The target was a mannosyl-glycoprotein endo-beta-N-acetylglucosaminidase from Pelosinus propionicus DSM 13327, or possibly one domain of it. Its binding site combined a helical region rich in aromatic and aliphatic side chains with a loop of glycines and charged residues, bordered by strands.

Target sequence: MTPDEYLEMITGKAKEICGNYGLPYACCVAQGAIESQWGKYGIGNGGYNIFGRKYGGEFDYVEVPTQEDDGTGSWYTINARFVSYPSIGDAINDWCQLMIWGPYKQYSDQYIHDQDLEAFVRGIGSVYATDIYYADKVMQTIKACDLY

The starting design was a three-helix minibinder of 75 residues: MRDARKELGEVIYDLKRYPDGDEYDRDLRRAEFYLEMILDELDERDEGDLSPAERALRDWARDTLEEVREALEER

All structures and binding outcomes described here were predicted by a model, and none was measured.

The binder's first helix supplied most of the starting interface. Its Arg5 and Lys6 met the target around Val127 and Tyr128, while its Ile12, Tyr13 and Lys16 gathered at target Trp101. Binder Glu7, Glu10 and Asp14 faced the positive charges of target Arg53 and Lys54. In each round, a script applied changes to the running best binder, and they were kept only if the prediction improved.

Round 1 introduced Asp22Phe + Tyr34Arg, which greatly weakened the predicted association relative to the starting design. Binder Asp22, in a loop, had only grazed target Arg81, and binder Tyr34, in the second helix, had only grazed target Glu68. The variant could not be placed reliably on the target. Removing an acid near an arginine may have contributed, but such faint contacts did not explain so large a loss.

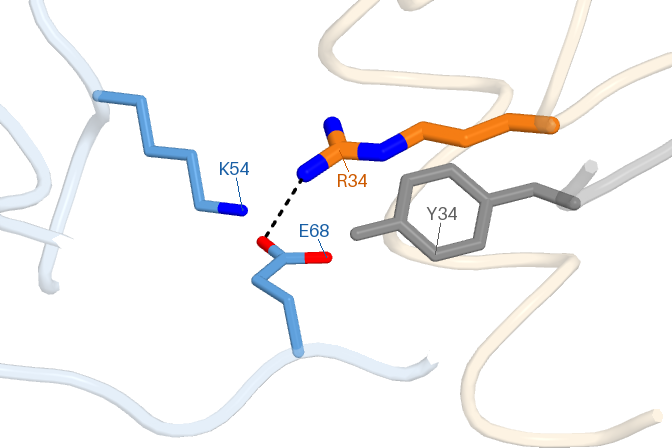
Tyr34Arg is shown near target Lys54 and Glu68, with the old side chain gray, the new one orange and target residues blue. Dashes in these pictures mark polar contacts in a single prediction; the text follows the consensus of the predictions, so the two can differ.

Engineered into the starting design in round 2, Gly9Pro + Ala53Pro tightened predicted binding. In the binder's first helix, Gly9 had scarcely reached target Leu98 and Trp101, whereas Pro9 rested against target Pro103 and Tyr104. Binder position 53, in the third helix, stayed in light contact with target Tyr107 and Ser126. Elsewhere, binder Tyr13 gained a hydrogen bond to target Gln97 and binder Asp22 a salt bridge to target Arg81, although binder Glu10 lost its bridge to target Arg53. The compact ring at position 9 plausibly filled a nonpolar gap, but neither change was tested alone. The pair became part of the running best.

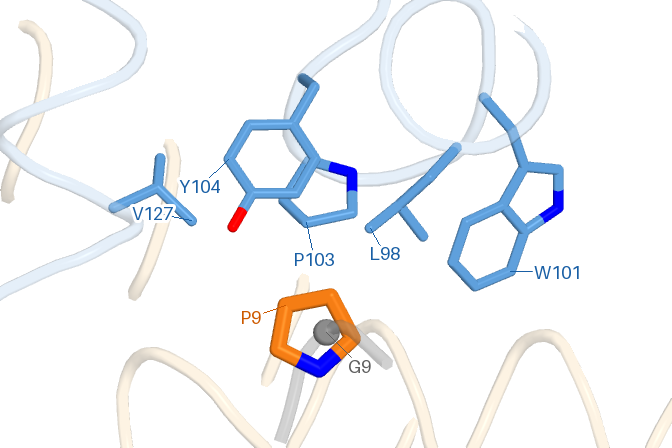
Gly9Pro is shown among target Leu98, Trp101, Pro103, Tyr104 and Val127.

The Asp3Leu + Asp14Glu changes of round 3 seemed to hurt badly in the model. Binder Asp3, in the opening loop, had lain loosely beside target Tyr128, Ala129 and Thr130. Binder Asp14 had formed a salt bridge with target Arg53 and leaned on target Gly56. No dependable binding arrangement remained. Glutamate kept the charge but added a carbon, which may have been awkward so close to the target loop, though the leucine could also have been responsible.

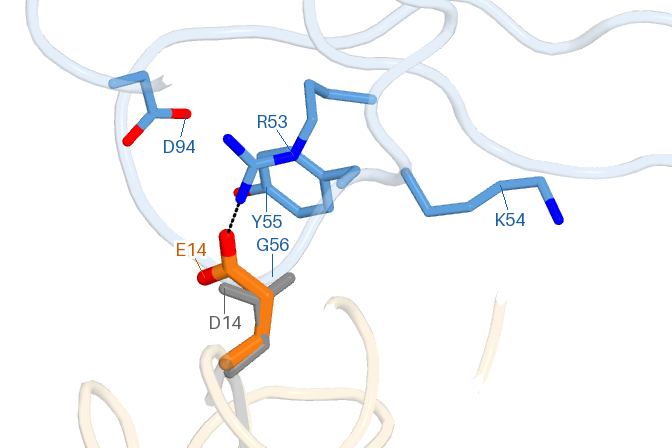
Asp14Glu is shown beside target Arg53, Lys54, Tyr55 and Gly56.

Round 4 tried Pro9Leu + Tyr13Leu + Tyr18Phe; binding dropped steeply, per the model, and the binder's placement became uncertain. Besides replacing the ring that met target Pro103 and Tyr104, the changes removed two hydroxyl groups. Binder Tyr13 had hydrogen-bonded to target Gln97 while covering target Leu98 and Trp101. Binder Tyr18, in a loop, had lain along target Gly56 to Glu58 and hydrogen-bonded to that glutamate. Any of the three losses could have mattered.

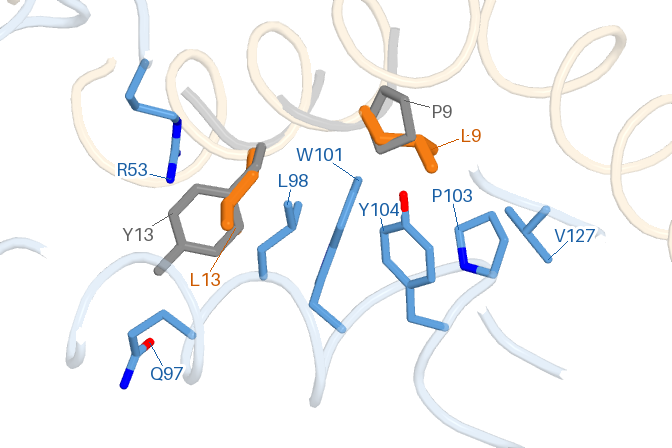
Pro9Leu + Tyr13Leu are shown with target Gln97, Leu98, Trp101, Pro103 and Tyr104.

Relative to the running best, Lys6Arg + Glu10Tyr in round 5 greatly weakened the computed association. Binder Lys6 had donated hydrogen bonds to the backbone of target Phe51 and Gly52. Arginine exchanged these for a salt bridge with target Glu35, keeping the contacts with target Tyr128. Binder Tyr10 still lay against target Arg53 and also reached target Leu98, but the salt bridge from binder Glu7 to target Lys54 disappeared. The new contacts apparently did not make up for a poorer hold on the target loop.

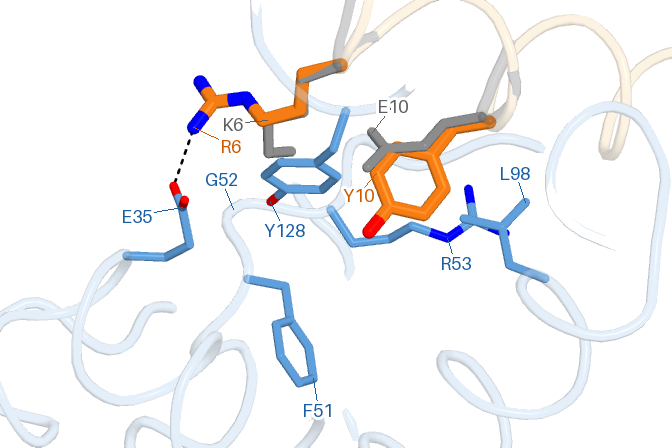
Lys6Arg + Glu10Tyr are shown with target Glu35, Phe51, Gly52, Arg53, Leu98 and Tyr128.

Built into the running best in round 6, Tyr13Phe + Ala56Val loosened predicted binding. Binder Phe13 retained the packing against target Gln97, Leu98 and Trp101 but had no hydroxyl for the hydrogen bond. Binder Val56, in the third helix, made fuller contact with target Gln106 than alanine had. Binder Arg17 now bonded to target Gln97 and came close to the positive target Arg53, while binder Arg5 left target Ala129. The cost may have come from this rearrangement as much as from the missing hydroxyl.

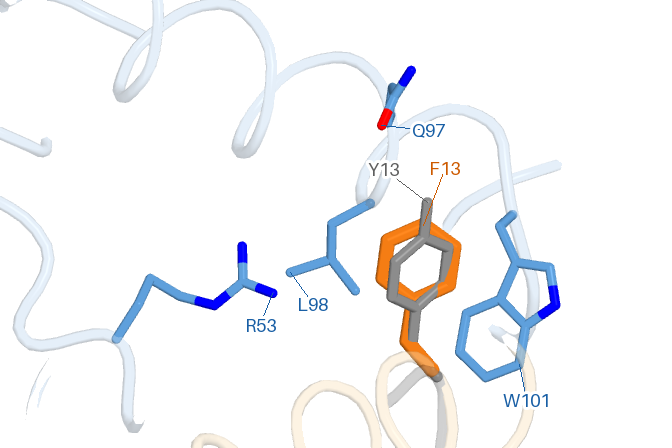
Tyr13Phe is shown beside target Arg53, Gln97, Leu98 and Trp101.

In round 7, the Arg2Pro + Lys6Gln + Pro9Glu changes seemed to damage modelled binding severely, leaving no trustworthy pose. Binder Arg2, in the opening loop, had paired with target Glu68, although it also lay against the like-charged target Lys54. Proline could form no such salt bridge. Glutamine at binder position 6 lacked the charged tip that had met the target backbone, and glutamate at position 9 probably brought a charge to a largely nonpolar patch.

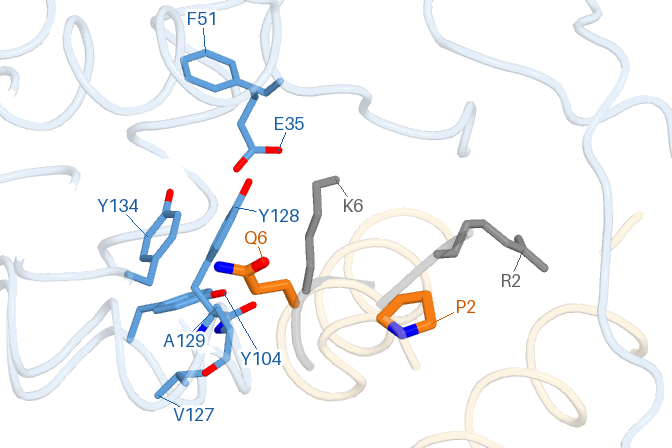
Lys6Gln + Arg2Pro are laid onto the earlier design's pose, near target Glu35, Phe51, Tyr128 and Ala129.

Round 8 tried Glu23Val + Trp60Tyr; predicted binding fell sharply. Binder Glu23, in the second helix, had rested on target Arg81, and binder Trp60, in the third, had covered target Trp101 and Pro103. The model found no convincing placement for the variant. Valine may have suited the arginine poorly, and tyrosine's smaller ring may have offered too little surface to replace the indole.

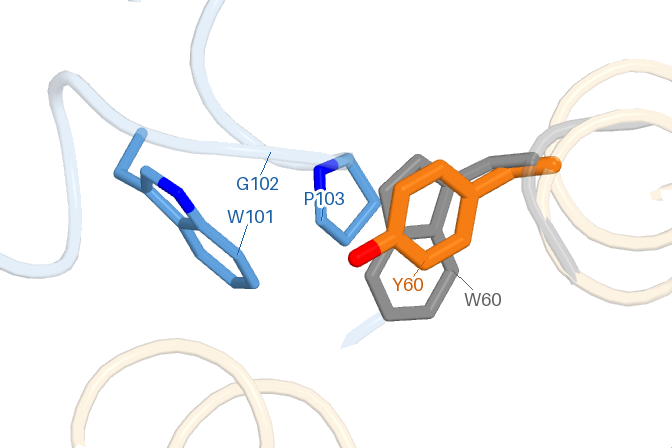
Trp60Tyr is shown next to target Trp101, Gly102 and Pro103.

Compared with the running best, Asp3Tyr + Pro9Leu + Glu10Trp in round 9 left the predicted association far weaker. All three changes added bulk: at the binder's loose contact near target Ala129, at its packing on target Pro103 and Tyr104, and opposite target Arg53. Two also removed negative charges. Crowding was one plausible cause, but without a reliable pose the new contacts could not be read.

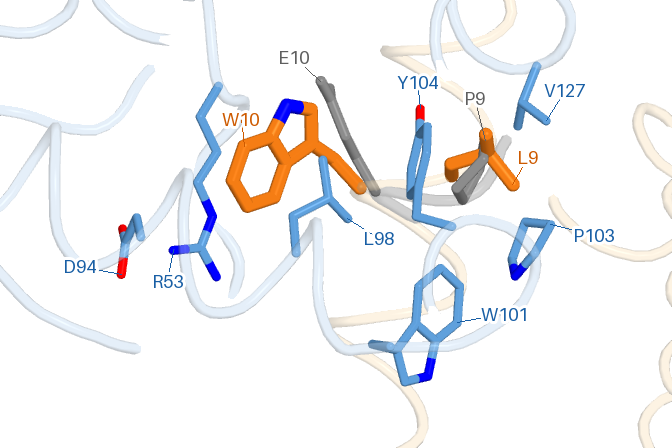
Pro9Leu + Glu10Trp are shown with target Arg53, Leu98, Trp101, Pro103 and Tyr104.

Engineered into the running best in round 10, Asp3Met + Pro9Tyr greatly loosened modelled binding, and the complex was no longer well defined. Binder Asp3 had made only glancing contacts, whereas binder Pro9 had sat directly on target Pro103 and Tyr104. That made the much larger tyrosine the likelier cause, although the effect of methionine was not separated from it.

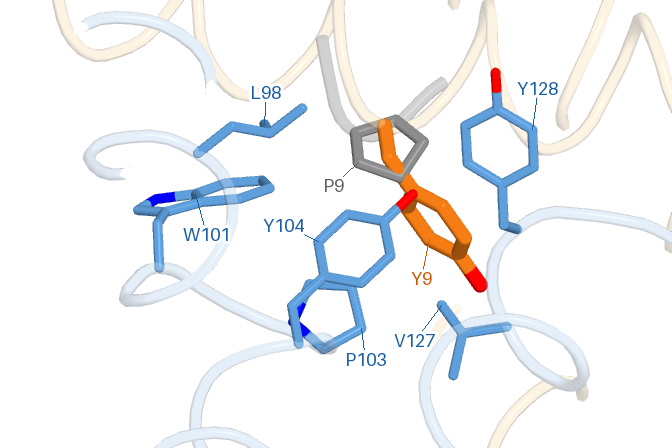
Pro9Tyr is shown among target Trp101, Pro103, Tyr104, Val127 and Tyr128.

The Pro9Asn + Tyr13Leu changes of round 11 appeared very harmful in the prediction, which gave no settled binding position. Asparagine offered a polar amide where the binder's proline had met two target rings. Leucine remained hydrophobic but lacked tyrosine's flat face and its reach to target Gln97. Since neither new residue was especially large, the result suggested that shape and polarity mattered here as well as size.

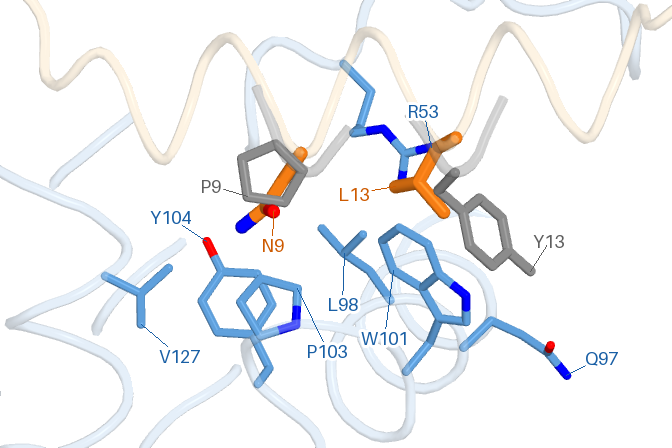
Pro9Asn + Tyr13Leu are laid onto the earlier design's pose, with target Gln97, Leu98, Trp101, Pro103 and Tyr104.

Round 12 tried Tyr13Ile + Tyr18His; binding dropped heavily, per the model, with no credible docking of the variant. Branched isoleucine probably could not reproduce the broad contact of binder Tyr13 with target Leu98 and Trp101. Histidine, shorter than binder Tyr18, may have been unable both to cover target Gly56 and Gly57 and to bond with target Glu58. Glycines leave the backbone exposed, which often makes a good seat for an aromatic ring.

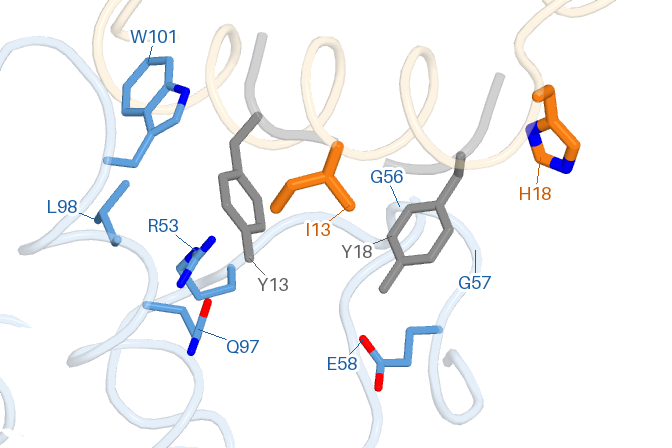
Tyr13Ile + Tyr18His are shown with target Gly56, Gly57, Glu58, Gln97, Leu98 and Trp101.

Relative to the running best, Lys6Ile + Trp60Tyr in round 13 severely weakened the expected association and left the pose unresolved. An isoleucine side chain could not donate the hydrogen bonds that binder Lys6 had made to target Phe51 and Gly52. Tyrosine again shrank the binder ring facing target Trp101 and Pro103. Both variants carrying Trp60Tyr had thus fared poorly, but each with a second change that could have explained it.

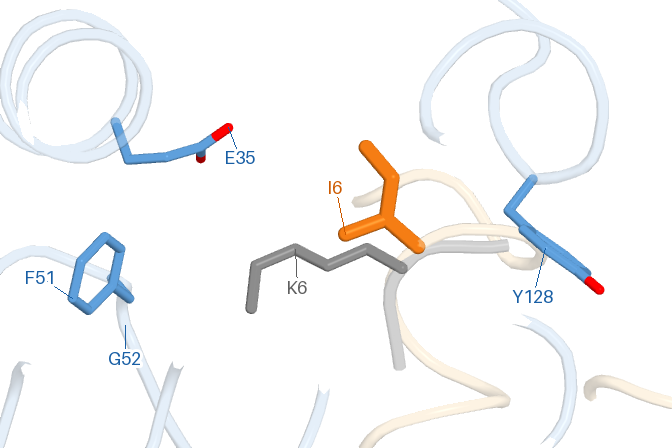
Lys6Ile is shown near target Glu35, Phe51, Gly52 and Tyr128.

Introduced into the running best in round 14, Lys6Arg + Glu7Gln made predicted binding much looser. Binder Arg6 again paired with target Glu35 and kept its hold on target Tyr128, while giving up the backbone of target Phe51 and Gly52. Binder Gln7 reduced the salt bridge with target Lys54 to a hydrogen bond. The same interactions had been lost in round 5, which suggested that at least one was important and that even conservative changes could be costly.

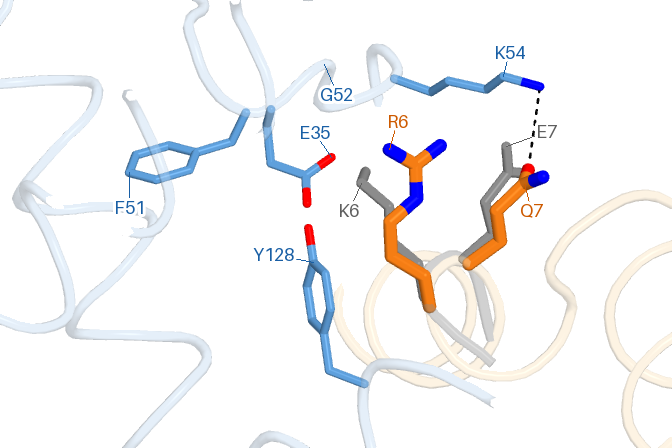
Lys6Arg + Glu7Gln are shown with target Glu35, Phe51, Gly52, Lys54 and Tyr128.

The Gly21Ser + Glu41Asp + Asp59Glu changes of round 15 seemed to help predicted binding. Binder Gly21, in a loop, had made no lasting contact, but serine formed a hydrogen bond to the backbone of target Gly56. Binder positions 41 and 59, in the second and third helices, had no persistent target contact before or after. Binder Glu23 shifted its packing from target Arg81 to Tyr55, and binder Pro53 settled against target Tyr107. The serine offered the most direct explanation, though it was not isolated. All three changes were carried forward.

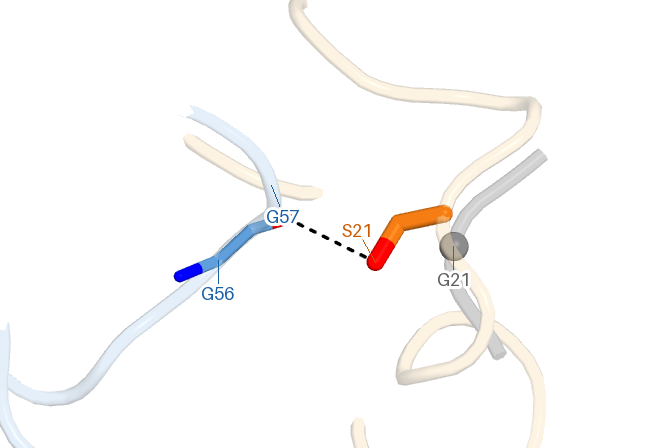
Gly21Ser is shown beside target Gly56 and Gly57.

Round 16 tried Ile38Val + Glu70Arg; binding rose, per the model, and this variant became the running best. Neither binder position, in the second and third helices respectively, consistently touched the target in either form. Binder Phe33 gained packing on target Asp70, while binder Tyr13 lost its hydrogen bond to target Gln97 and binder Trp60 drew away from target Trp101. These contacts did not explain the gain, which may have arisen within the binder's own fold.

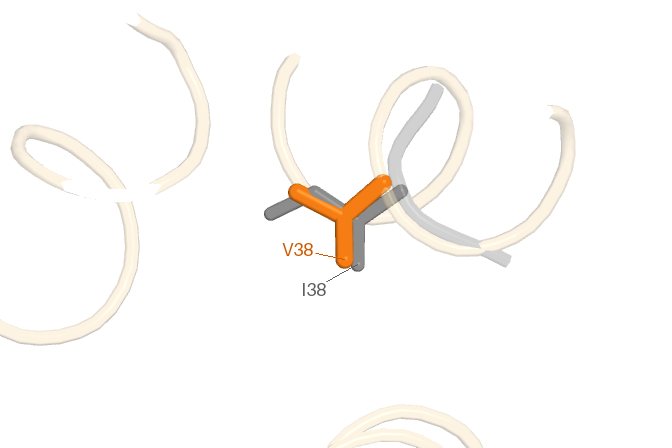
Ile38Val is shown with no target residue close enough to be drawn.

Against the running best, Glu10Tyr + Lys16Val + Pro53Ala in round 17 weakened the modelled association. Binder Glu10 had by then regained its salt bridge with target Arg53, and tyrosine traded it for added packing on target Leu98. As in round 5, the bridge between binder Glu7 and target Lys54 also vanished. Binder Val16 no longer reached target Trp101, and binder Ala53 only brushed target Tyr107 and Ser126. A new salt bridge from binder Lys6 to target Glu35 apparently could not offset these losses.

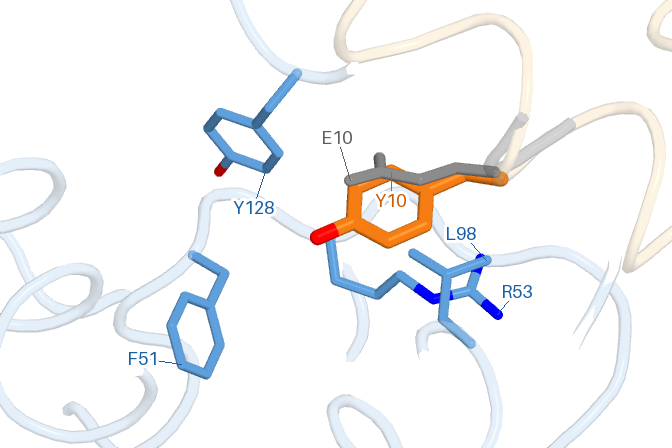
Glu10Tyr is shown with target Phe51, Arg53, Leu98 and Tyr128.

Engineered into the running best in round 18, Arg5Met + Pro9Tyr greatly loosened computed binding. Binder Arg5 had hydrogen-bonded to the backbone of target Ser126 and lain along target Val127 to Ala129, whereas methionine merely skimmed Val127. Binder Tyr9 met target Pro103 and Val127 but lacked proline's contact with target Tyr104. The main-chain hydrogen bond between binder Lys6 and target Tyr128 was lost, as was packing by binder Lys16 and Pro53. Such scattered losses suggested that the whole binder sat less snugly.

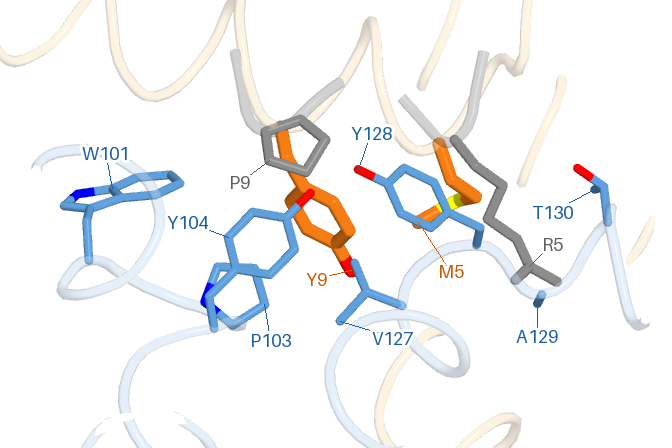
Pro9Tyr + Arg5Met are shown with target Pro103, Tyr104, Val127, Tyr128 and Ala129.

In round 19, the Lys6Met + Tyr34Gln changes seemed to hurt predicted binding greatly. Binder Met6 still lay against target Tyr128, but the hydrogen bonds to the backbone of target Phe51 and Tyr128 were gone. Binder Gln34 lost tyrosine's faint contacts with target Lys54 and Glu68. Binder Arg5 and Phe33 also lost packing, though binder Tyr13 and Trp60 recovered earlier contacts. Methionine resembled lysine without its charged tip, so the result pointed to that tip as a likely anchor.

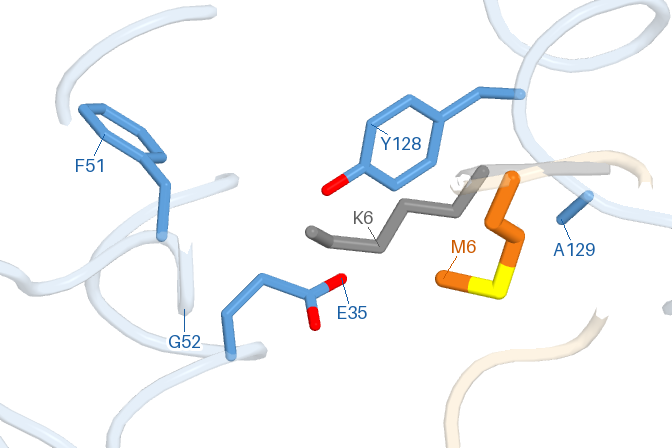
Lys6Met is shown near target Glu35, Phe51, Gly52, Tyr128 and Ala129.

The best design overall was the one from round 16: MRDARKELPEVIYDLKRYPDSDEYDRDLRRAEFYLEMVLDDLDERDEGDLSPPERALREWARDTLEEVRRALEER

It carried Gly9Pro + Gly21Ser + Ile38Val + Glu41Asp + Ala53Pro + Asp59Glu + Glu70Arg. Its predicted binding was far better than that of the starting design, and its interface was modelled with confidence.

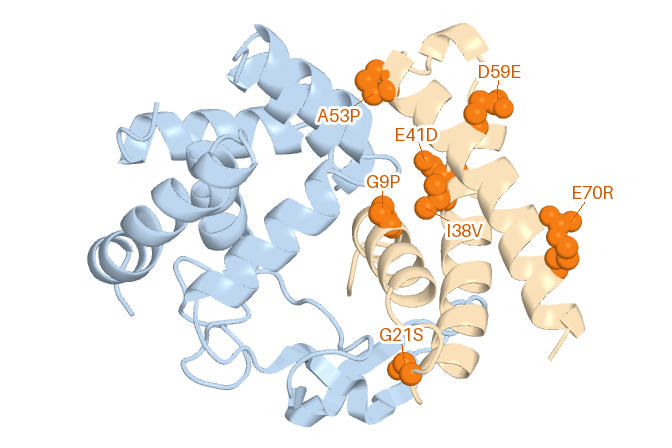
The final complex is shown with the target pale blue, the binder pale orange and the side chains that differ from the start as orange spheres.

Because changes always came in groups, the preferences of single positions remained inferences. The predictions favored a binder anchored by its first helix, with Arg5 and Lys6 donating hydrogen bonds to the target backbone at Ser126 and Phe51 and packing around target Tyr128. They favored acids at binder positions 7, 10 and 14, opposite target Arg53 and Lys54, and a compact proline at position 9, against target Pro103 and Tyr104. Broad aromatic rings suited three places: binder Tyr13 on target Leu98 and Trp101, binder Tyr18 along target Gly56 to Glu58, and binder Trp60 on target Pro103.

Around that center, the favored design had a small hydrogen-bonding serine at binder position 21, acids at 22 and 23 facing target Arg81, and proline at 53 against target Tyr107. The predictions disfavored variants that replaced binder Lys6, even with arginine, put bulky or polar residues at position 9, trimmed the three aromatic side chains, or gave up the acids facing the target's basic loop, even when new contacts formed in exchange.